# A Minibinder Against a DUF559 Protein, Swap by Swap

A phenylalanine stands out at this largely helical site, offering its ring beside a proline and a tyrosine. It belongs to our target, a DUF559 domain-containing protein from Actinomadura, which a 92-residue minibinder meets with its third helix.

Target sequence: MASEELTKMARALPGYRGNKRLREVIHLSDRGAASPGESWTRVAVVKSGFPRPEAQVPVMGPHRKWLYVDLGYPEFRVGVEYDGERYHSGRTARAHDERRRAWLAREMGWEIIPFTKHFLRRPAPYLEALLTAMLHRGWTPDDATMERLALRLARLARQH

Starting binder: MERLERRLERYKRRLEKYERFKNKNKGKAGPAKARLIFESDDDDDDDSDSDSDLDVEEEREFELRFNSVIARIYLLKFLIAKALRKMEKAAQ

Structure prediction before any mutation:
Amino acid sequence: MASEELTKMARALPGYRGNKRLREVIHLSDRGAASPGESWTRVAVVKSGFPRPEAQVPVMGPHRKWLYVDLGYPEFRVGVEYDGERYHSGRTARAHDERRRAWLAREMGWEIIPFTKHFLRRPAPYLEALLTAMLHRGWTPDDATMERLALRLARLARQH
Amino acid sequence: MERLERRLERYKRRLEKYERFKNKNKGKAGPAKARLIFESDDDDDDDSDSDSDLDVEEEREFELRFNSVIARIYLLKFLIAKALRKMEKAAQ
């Protein structure tokens, strides 16, 4: 059976189970392109020496609905989310994001690091918070990675 | 080496001030007081003047900077340990 037929059938059957990988592919394909702020955040994370994060990490939410972490590490349950582009979405959208993050933290054990547009030009604070979260969650970088982080973060902190 | 250790002690004292401030203000801290503690380190930028979500955004920024201080402590401890190993090798 071709994977295209499975995809078509999965769209017709919301909430299907036993096909987690297929649901992940369908959900990621339907969300559209990453925002500019998210893309810039991913570059900053990788250039500093962190492992490559996954985009749009699916996590089971309340009532069997999928929630998504913008950039994350499922192994450590740590994520980073640029929150500045959602500022114009209004009070209802912000409340939804707060409930989403509360569920991710309380029920699924994720640590999400949100930051606003002020920090896009000054990424060191959120990258440093990411380092703290990753180390506390058991990430064991080697000396070369730690040295690269120390040099990069010091440079980013002094660029202004 | 002494320069790195001096910086480490400075960040440790800042972390203690944050923890003491949080304990004394059971619950939400005032935005101006929280900024004063962390902005004494000359991290200046243009302020946001949105009023409707100040408590939530200020608490997020406070936690972000608190965890940033912890990371700086980790990095300084790493750099000091590396310098000590290099000095021990040179003494052999």

All structures and outcomes here are computed rather than measured, with binding predicted from how a model scores the interface. Each candidate is built on the best design so far and compared with it. Residues belong to the binder unless marked as the target's.

## Candidate 1

Q: What do E57T, E61Q and Y74K, all in helix 3, do together?

A: Predicted binding is about unchanged, so we keep the starting design. E57 grazes target Y87 and E61 rests against target F119; neither replacement holds a contact. K74 still reaches target L135 but loses the tyrosine's packing and hydrogen bond with target H136, which therefore look dispensable here.

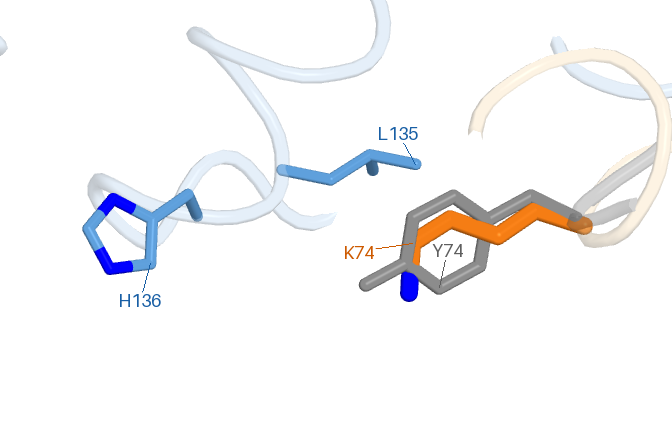
Y74K beside target L135 and H136, with the old side chain gray, the new one orange and target residues blue. Dashes in these pictures mark polar contacts in a single prediction; the text counts only contacts that most of the models share.

## Candidate 2

Q: How about L64E, S68Y and Y74T, along the same helix?

A: The predicted effect is strongly negative, with no reliable binding pose. Originally, L64 nestles against target F119, P125 and Y126, S68 hydrogen-bonds to target E128, and Y74 meets target L135 and H136. Burying a charge in the leucine's nonpolar patch is plausibly costly, though the other swaps may contribute.

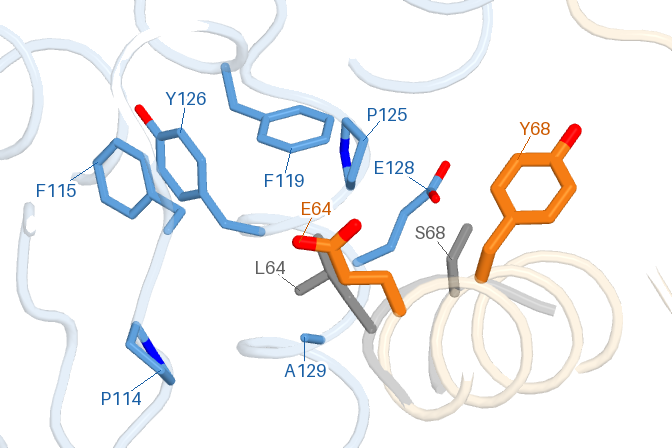
L64E and S68Y among target residues including F119, P125, Y126 and E128.

## Candidate 3

Q: What if loop swap D44E joins S50D and F78M in helix 3?

A: This candidate is predicted to bind far more weakly, and its placement is uncertain. D44 and S50 have no lasting target partners, whereas F78 lies against target D143, M146 and E147. Flexible methionine may poorly replace a flat ring, but that swap is not isolated.

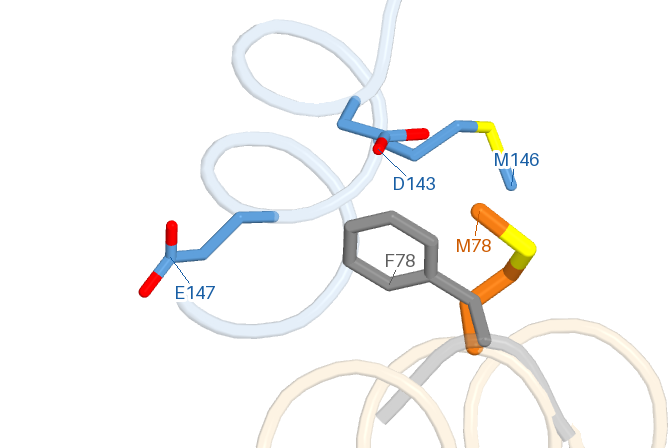
F78M beside target D143, M146 and E147.

## Candidate 4

Q: How does helix 3 take S50D, D53E and N67D?

A: They are expected to reduce affinity sharply, and no trustworthy pose emerges. Beforehand, S50 is free of the target, D53 forms a salt bridge with target R94, and N67 touches target A129 and T132, with a backbone hydrogen bond to the latter. Added negative charge at 50 or 67 may be responsible.

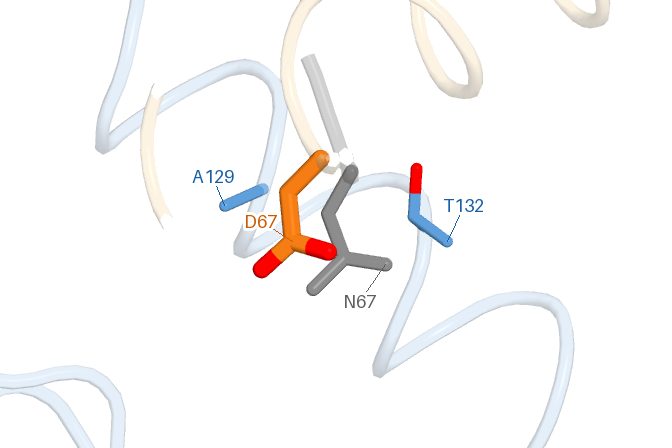
N67D near target A129 and T132, with the variant laid onto the earlier pose.

## Candidate 5

Q: What follows from L64D, L75F and R85K, again in helix 3?

A: The result is far inferior by the score and cannot be placed confidently. L64 loses its nonpolar character again, a bulkier ring replaces the leucine against target L131 and A150, and lysine replaces the arginine paired with target D143. Both candidates with an acid at 64 fare badly, suggesting a hydrophobic preference without proving it.

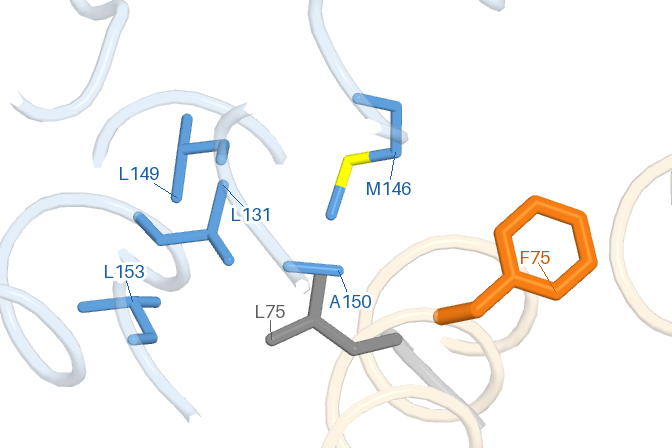
L75F among target L131, M146, L149, A150 and L153.

## Candidate 6

Q: What happens when A71G removes a methyl group from helix 3?

A: The design is predicted to bind more tightly, and A71G is carried forward. Glycine gives up alanine's packing against target E128 and L131 but retains the backbone hydrogen bond to target T132. Nearby, S68 gains contact with target P125 and L75 with target L153, while N67 stops packing against target T132. Glycine usually destabilizes helices, but here its small size may let the neighbors settle closer.

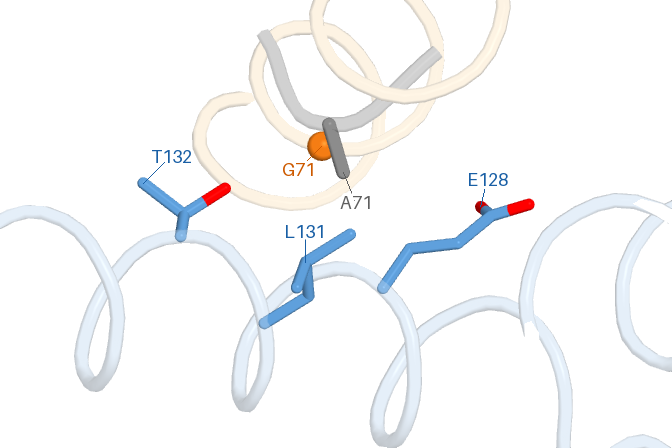
A71G beside target E128, L131 and T132.

## Candidate 7

Q: Where do loop swap D44F and helix 3 swaps D49A and D53E take us?

A: The predicted effect is neutral, and none is kept. Positions 44 and 49 hold no target contact before or after. D53 packs against target R94 and forms a salt bridge with it, while E53 does neither here, hinting that this pairing is not essential.

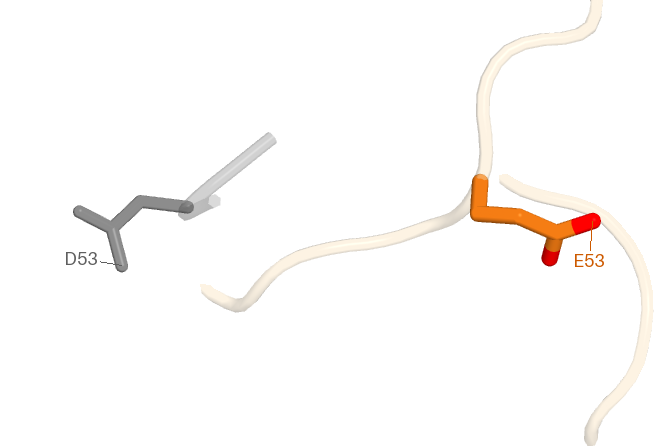
D53E, with the old binder laid onto the new pose.

## Candidate 8

Q: And E39L and S40A in helix 2, with A83T in helix 3?

A: These swaps are expected to enhance affinity, and all join A71G in the best design so far. None of these positions steadily touches the target, before or after, and R65 loses a contact with target F119, so contacts do not explain the gain. Leucine and alanine favor helices and might steady the fold, but no single swap earns the credit.

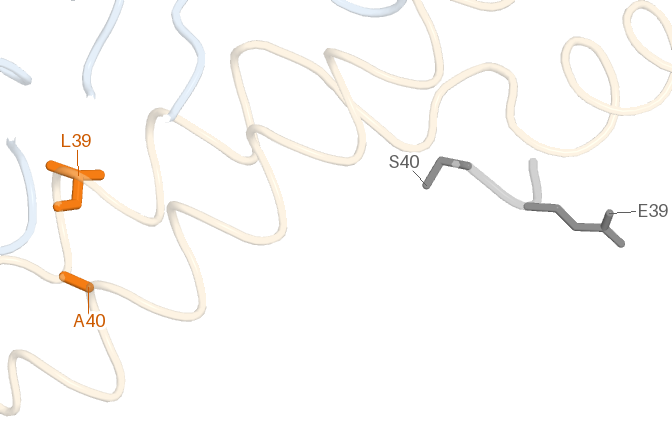
S40A and E39L, with the old binder superimposed on the new pose.

## Candidate 9

Q: What does F78L do by itself in helix 3?

A: Predicted binding is much weaker, with no dependable pose. Leucine is hydrophobic too, but lacks the broad face that phenylalanine presents to target D143, M146 and E147. Because this swap stands alone, we can infer that size and shape matter here.

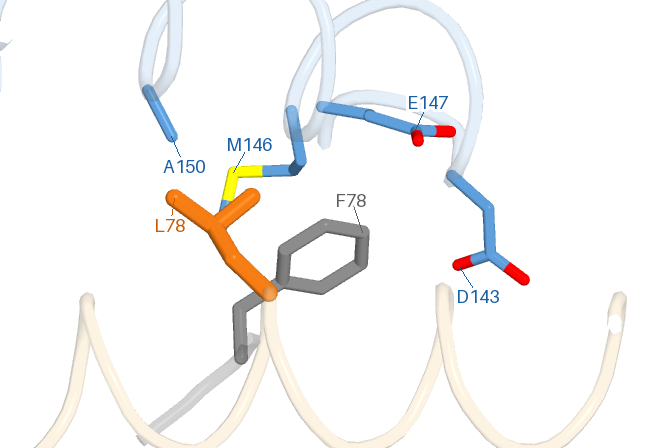
F78L near target D143, M146, E147 and A150.

## Candidate 10

Q: What about D49A alone, early in helix 3?

A: It is about level by the score and is not adopted. Neither aspartate nor alanine engages the target, so this charge appears unimportant.

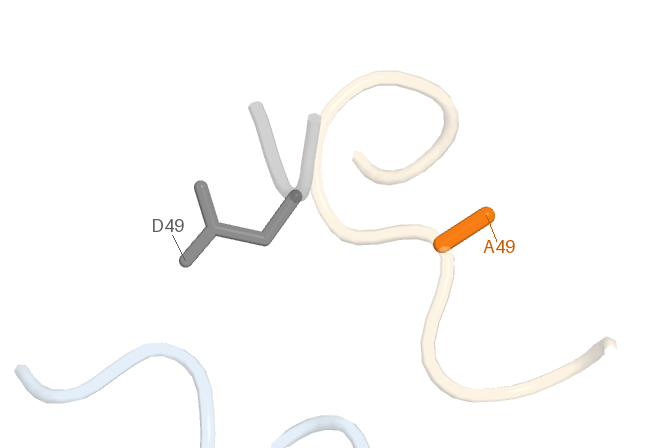
D49A, with the old binder overlaid on the new pose.

## Candidate 11

Q: Suppose I37L in helix 2 accompanies D49A and D53E?

A: Expected affinity holds roughly steady, and the best design so far stands. Positions 37 and 49 stay out of the interface. This time the longer E53 preserves the salt bridge to target R94 and also leans against target R91, without evident benefit.

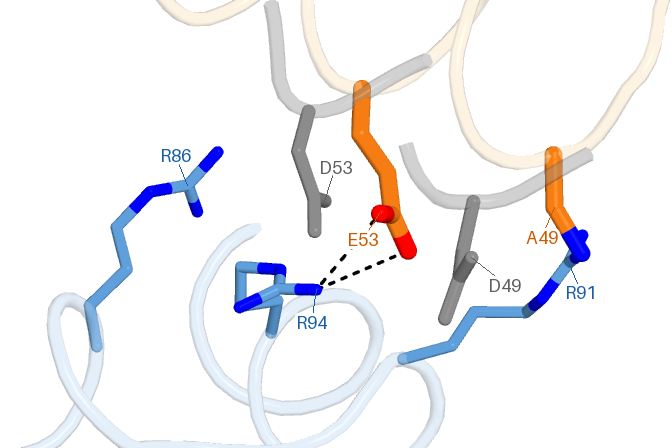
D53E and D49A with target R86, R91 and R94.

## Candidate 12

Q: What if I37L and D49A come with S50D instead?

A: The predicted effect is negative. None of these residues, old or new, holds onto the target, and R65 regains contact with target F119, so the interface offers no clear explanation. Comparison with the previous candidate casts suspicion on S50D, which might strain an already acidic stretch of the binder.

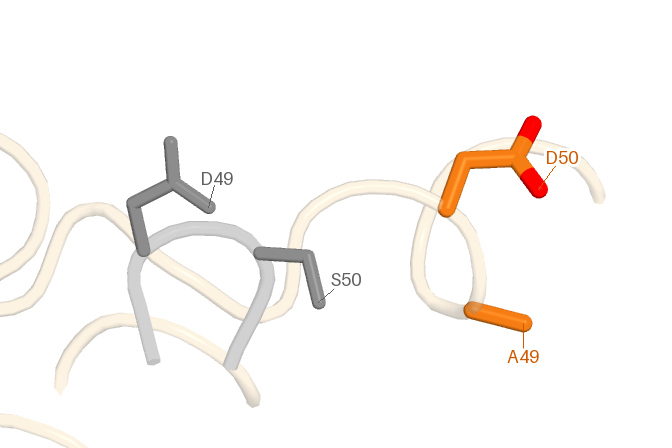
D49A and S50D, with the old binder laid onto the new pose.

## Candidate 13

Q: How does D53E fare on its own?

A: Predicted binding is essentially the same, so D53 stays. Glutamate keeps the salt bridge to target R94, packs against it, and adds a bridge to target R91. Exposed ion pairs compete with water, which may be why another brings so little.

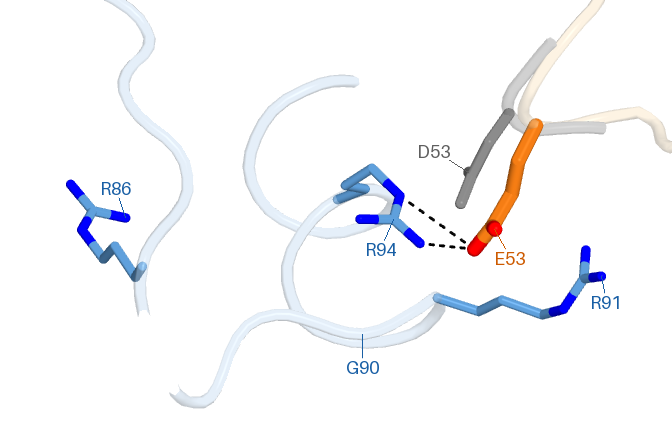
D53E near target R86, G90, R91 and R94.

## Candidate 14

Q: And I37L alone, in helix 2?

A: It roughly ties by the score and is left behind. The swap moves a branch within a nonpolar side chain, and neither version makes lasting contact with the target.

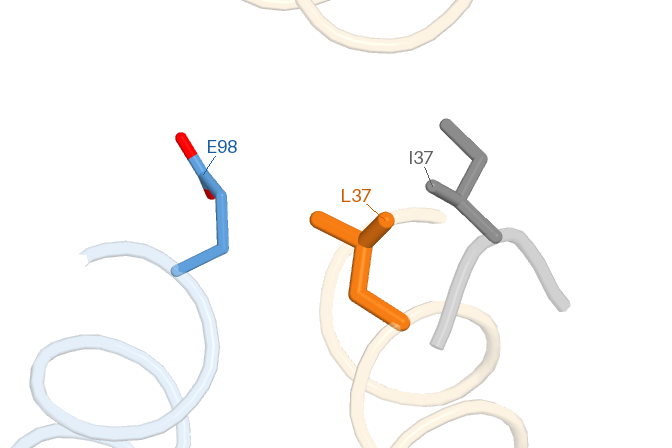
I37L and target E98, with the old binder placed on the new pose.

## Candidate 15

Q: What comes of L79N, which puts an amide into helix 3?

A: It is expected to reduce affinity greatly, leaving no convincing pose. L79 sits against target A150, whose methyl side chain offers an amide no hydrogen bond. Lost hydrophobic packing is a likely cause, perhaps compounded by asparagine's weak preference for helices.

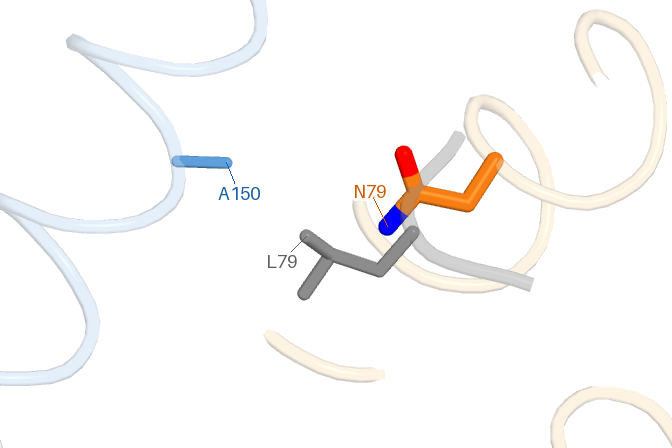
L79N beside target A150.

## Candidate 16

Q: How do A34E in helix 2 and S50D and I70V in helix 3 combine?

A: The candidate is far inferior by the score. V70 touches target T132 as isoleucine does, and positions 34 and 50 remain off the interface. Yet the pose shifts, and R60 loses both its salt bridge to target D83 and its proximity to the like-charged target R101. The added acids may act indirectly.

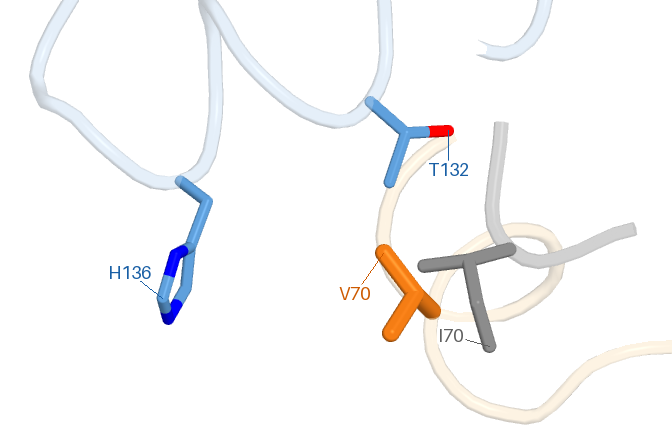
I70V near target T132 and H136.

## Candidate 17

Q: What does I70V do without those companions?

A: The predicted effect is neutral, and I70 is retained. Valine is one carbon smaller but maintains the packing against target T132. The previous loss therefore seems to involve A34E, S50D or the combination.

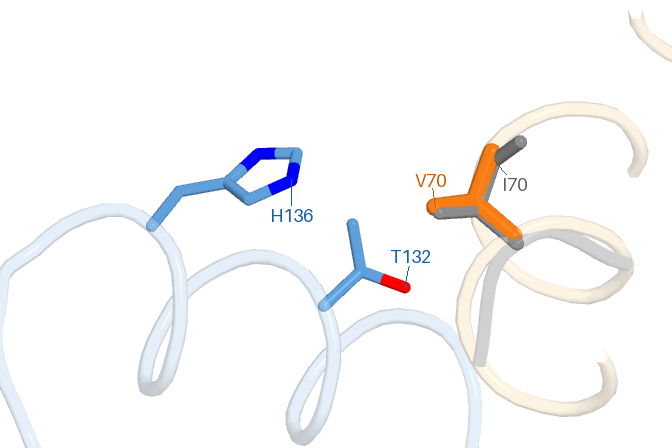
The I70V swap beside target T132 and H136.

## Candidate 18

Q: What of F38M in helix 2, D47I in the loop and F78Y in helix 3?

A: This design is predicted to bind much more weakly, and its pose is unresolved. Of the original residues, only F78 steadily meets the target, at the target's D143, M146 and E147. Tyrosine's hydroxyl may fit poorly there, although the other swaps could disturb the fold.

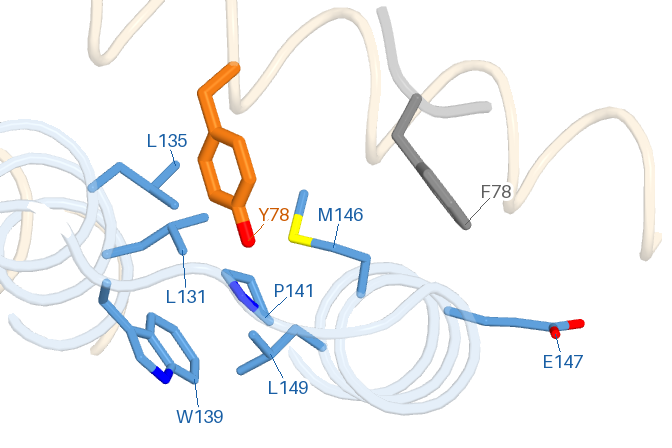
F78Y laid onto the earlier pose, among target residues including L135, W139, M146 and E147.

## What this target wants

The best design overall is candidate 8, carrying E39L, S40A, A71G and A83T. It has a confidently modelled interface and is predicted to bind more tightly than the start.

Final binder: MERLERRLERYKRRLEKYERFKNKNKGKAGPAKARLIFLADDDDDDDSDSDSDLDVEEEREFELRFNSVIGRIYLLKFLIAKTLRKMEKAAQ

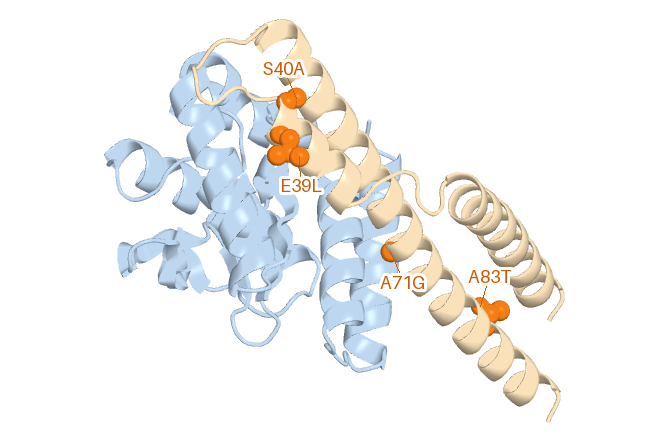
The final complex, with the target pale blue, the binder pale orange and side chains that differ from the start as orange spheres.

The predictions favor a closely fitted, largely nonpolar face on helix 3. The clearest cases are phenylalanine at 78, against target D143, M146 and E147, and leucine at 79, against target A150. Leucines also appear suited to 64, beside target F119, and 75, among the target's leucines, though neither is changed alone. At 71, glycine is favored over alanine. Away from the interface, L39, A40 and T83 are favored as a group.

Salt bridges flank and accompany this face: D53, R60, R72, K82 and R85 pair with target R94, D83, E128, E147 and D143, respectively. Either acid serves at 53, as does isoleucine or valine at 70, and extra contacts do not necessarily improve predicted affinity.

The predictions argue against replacing F78 or putting a polar amide at 79. More tentatively, since those swaps always come with others, they discourage acids at 50 and 64.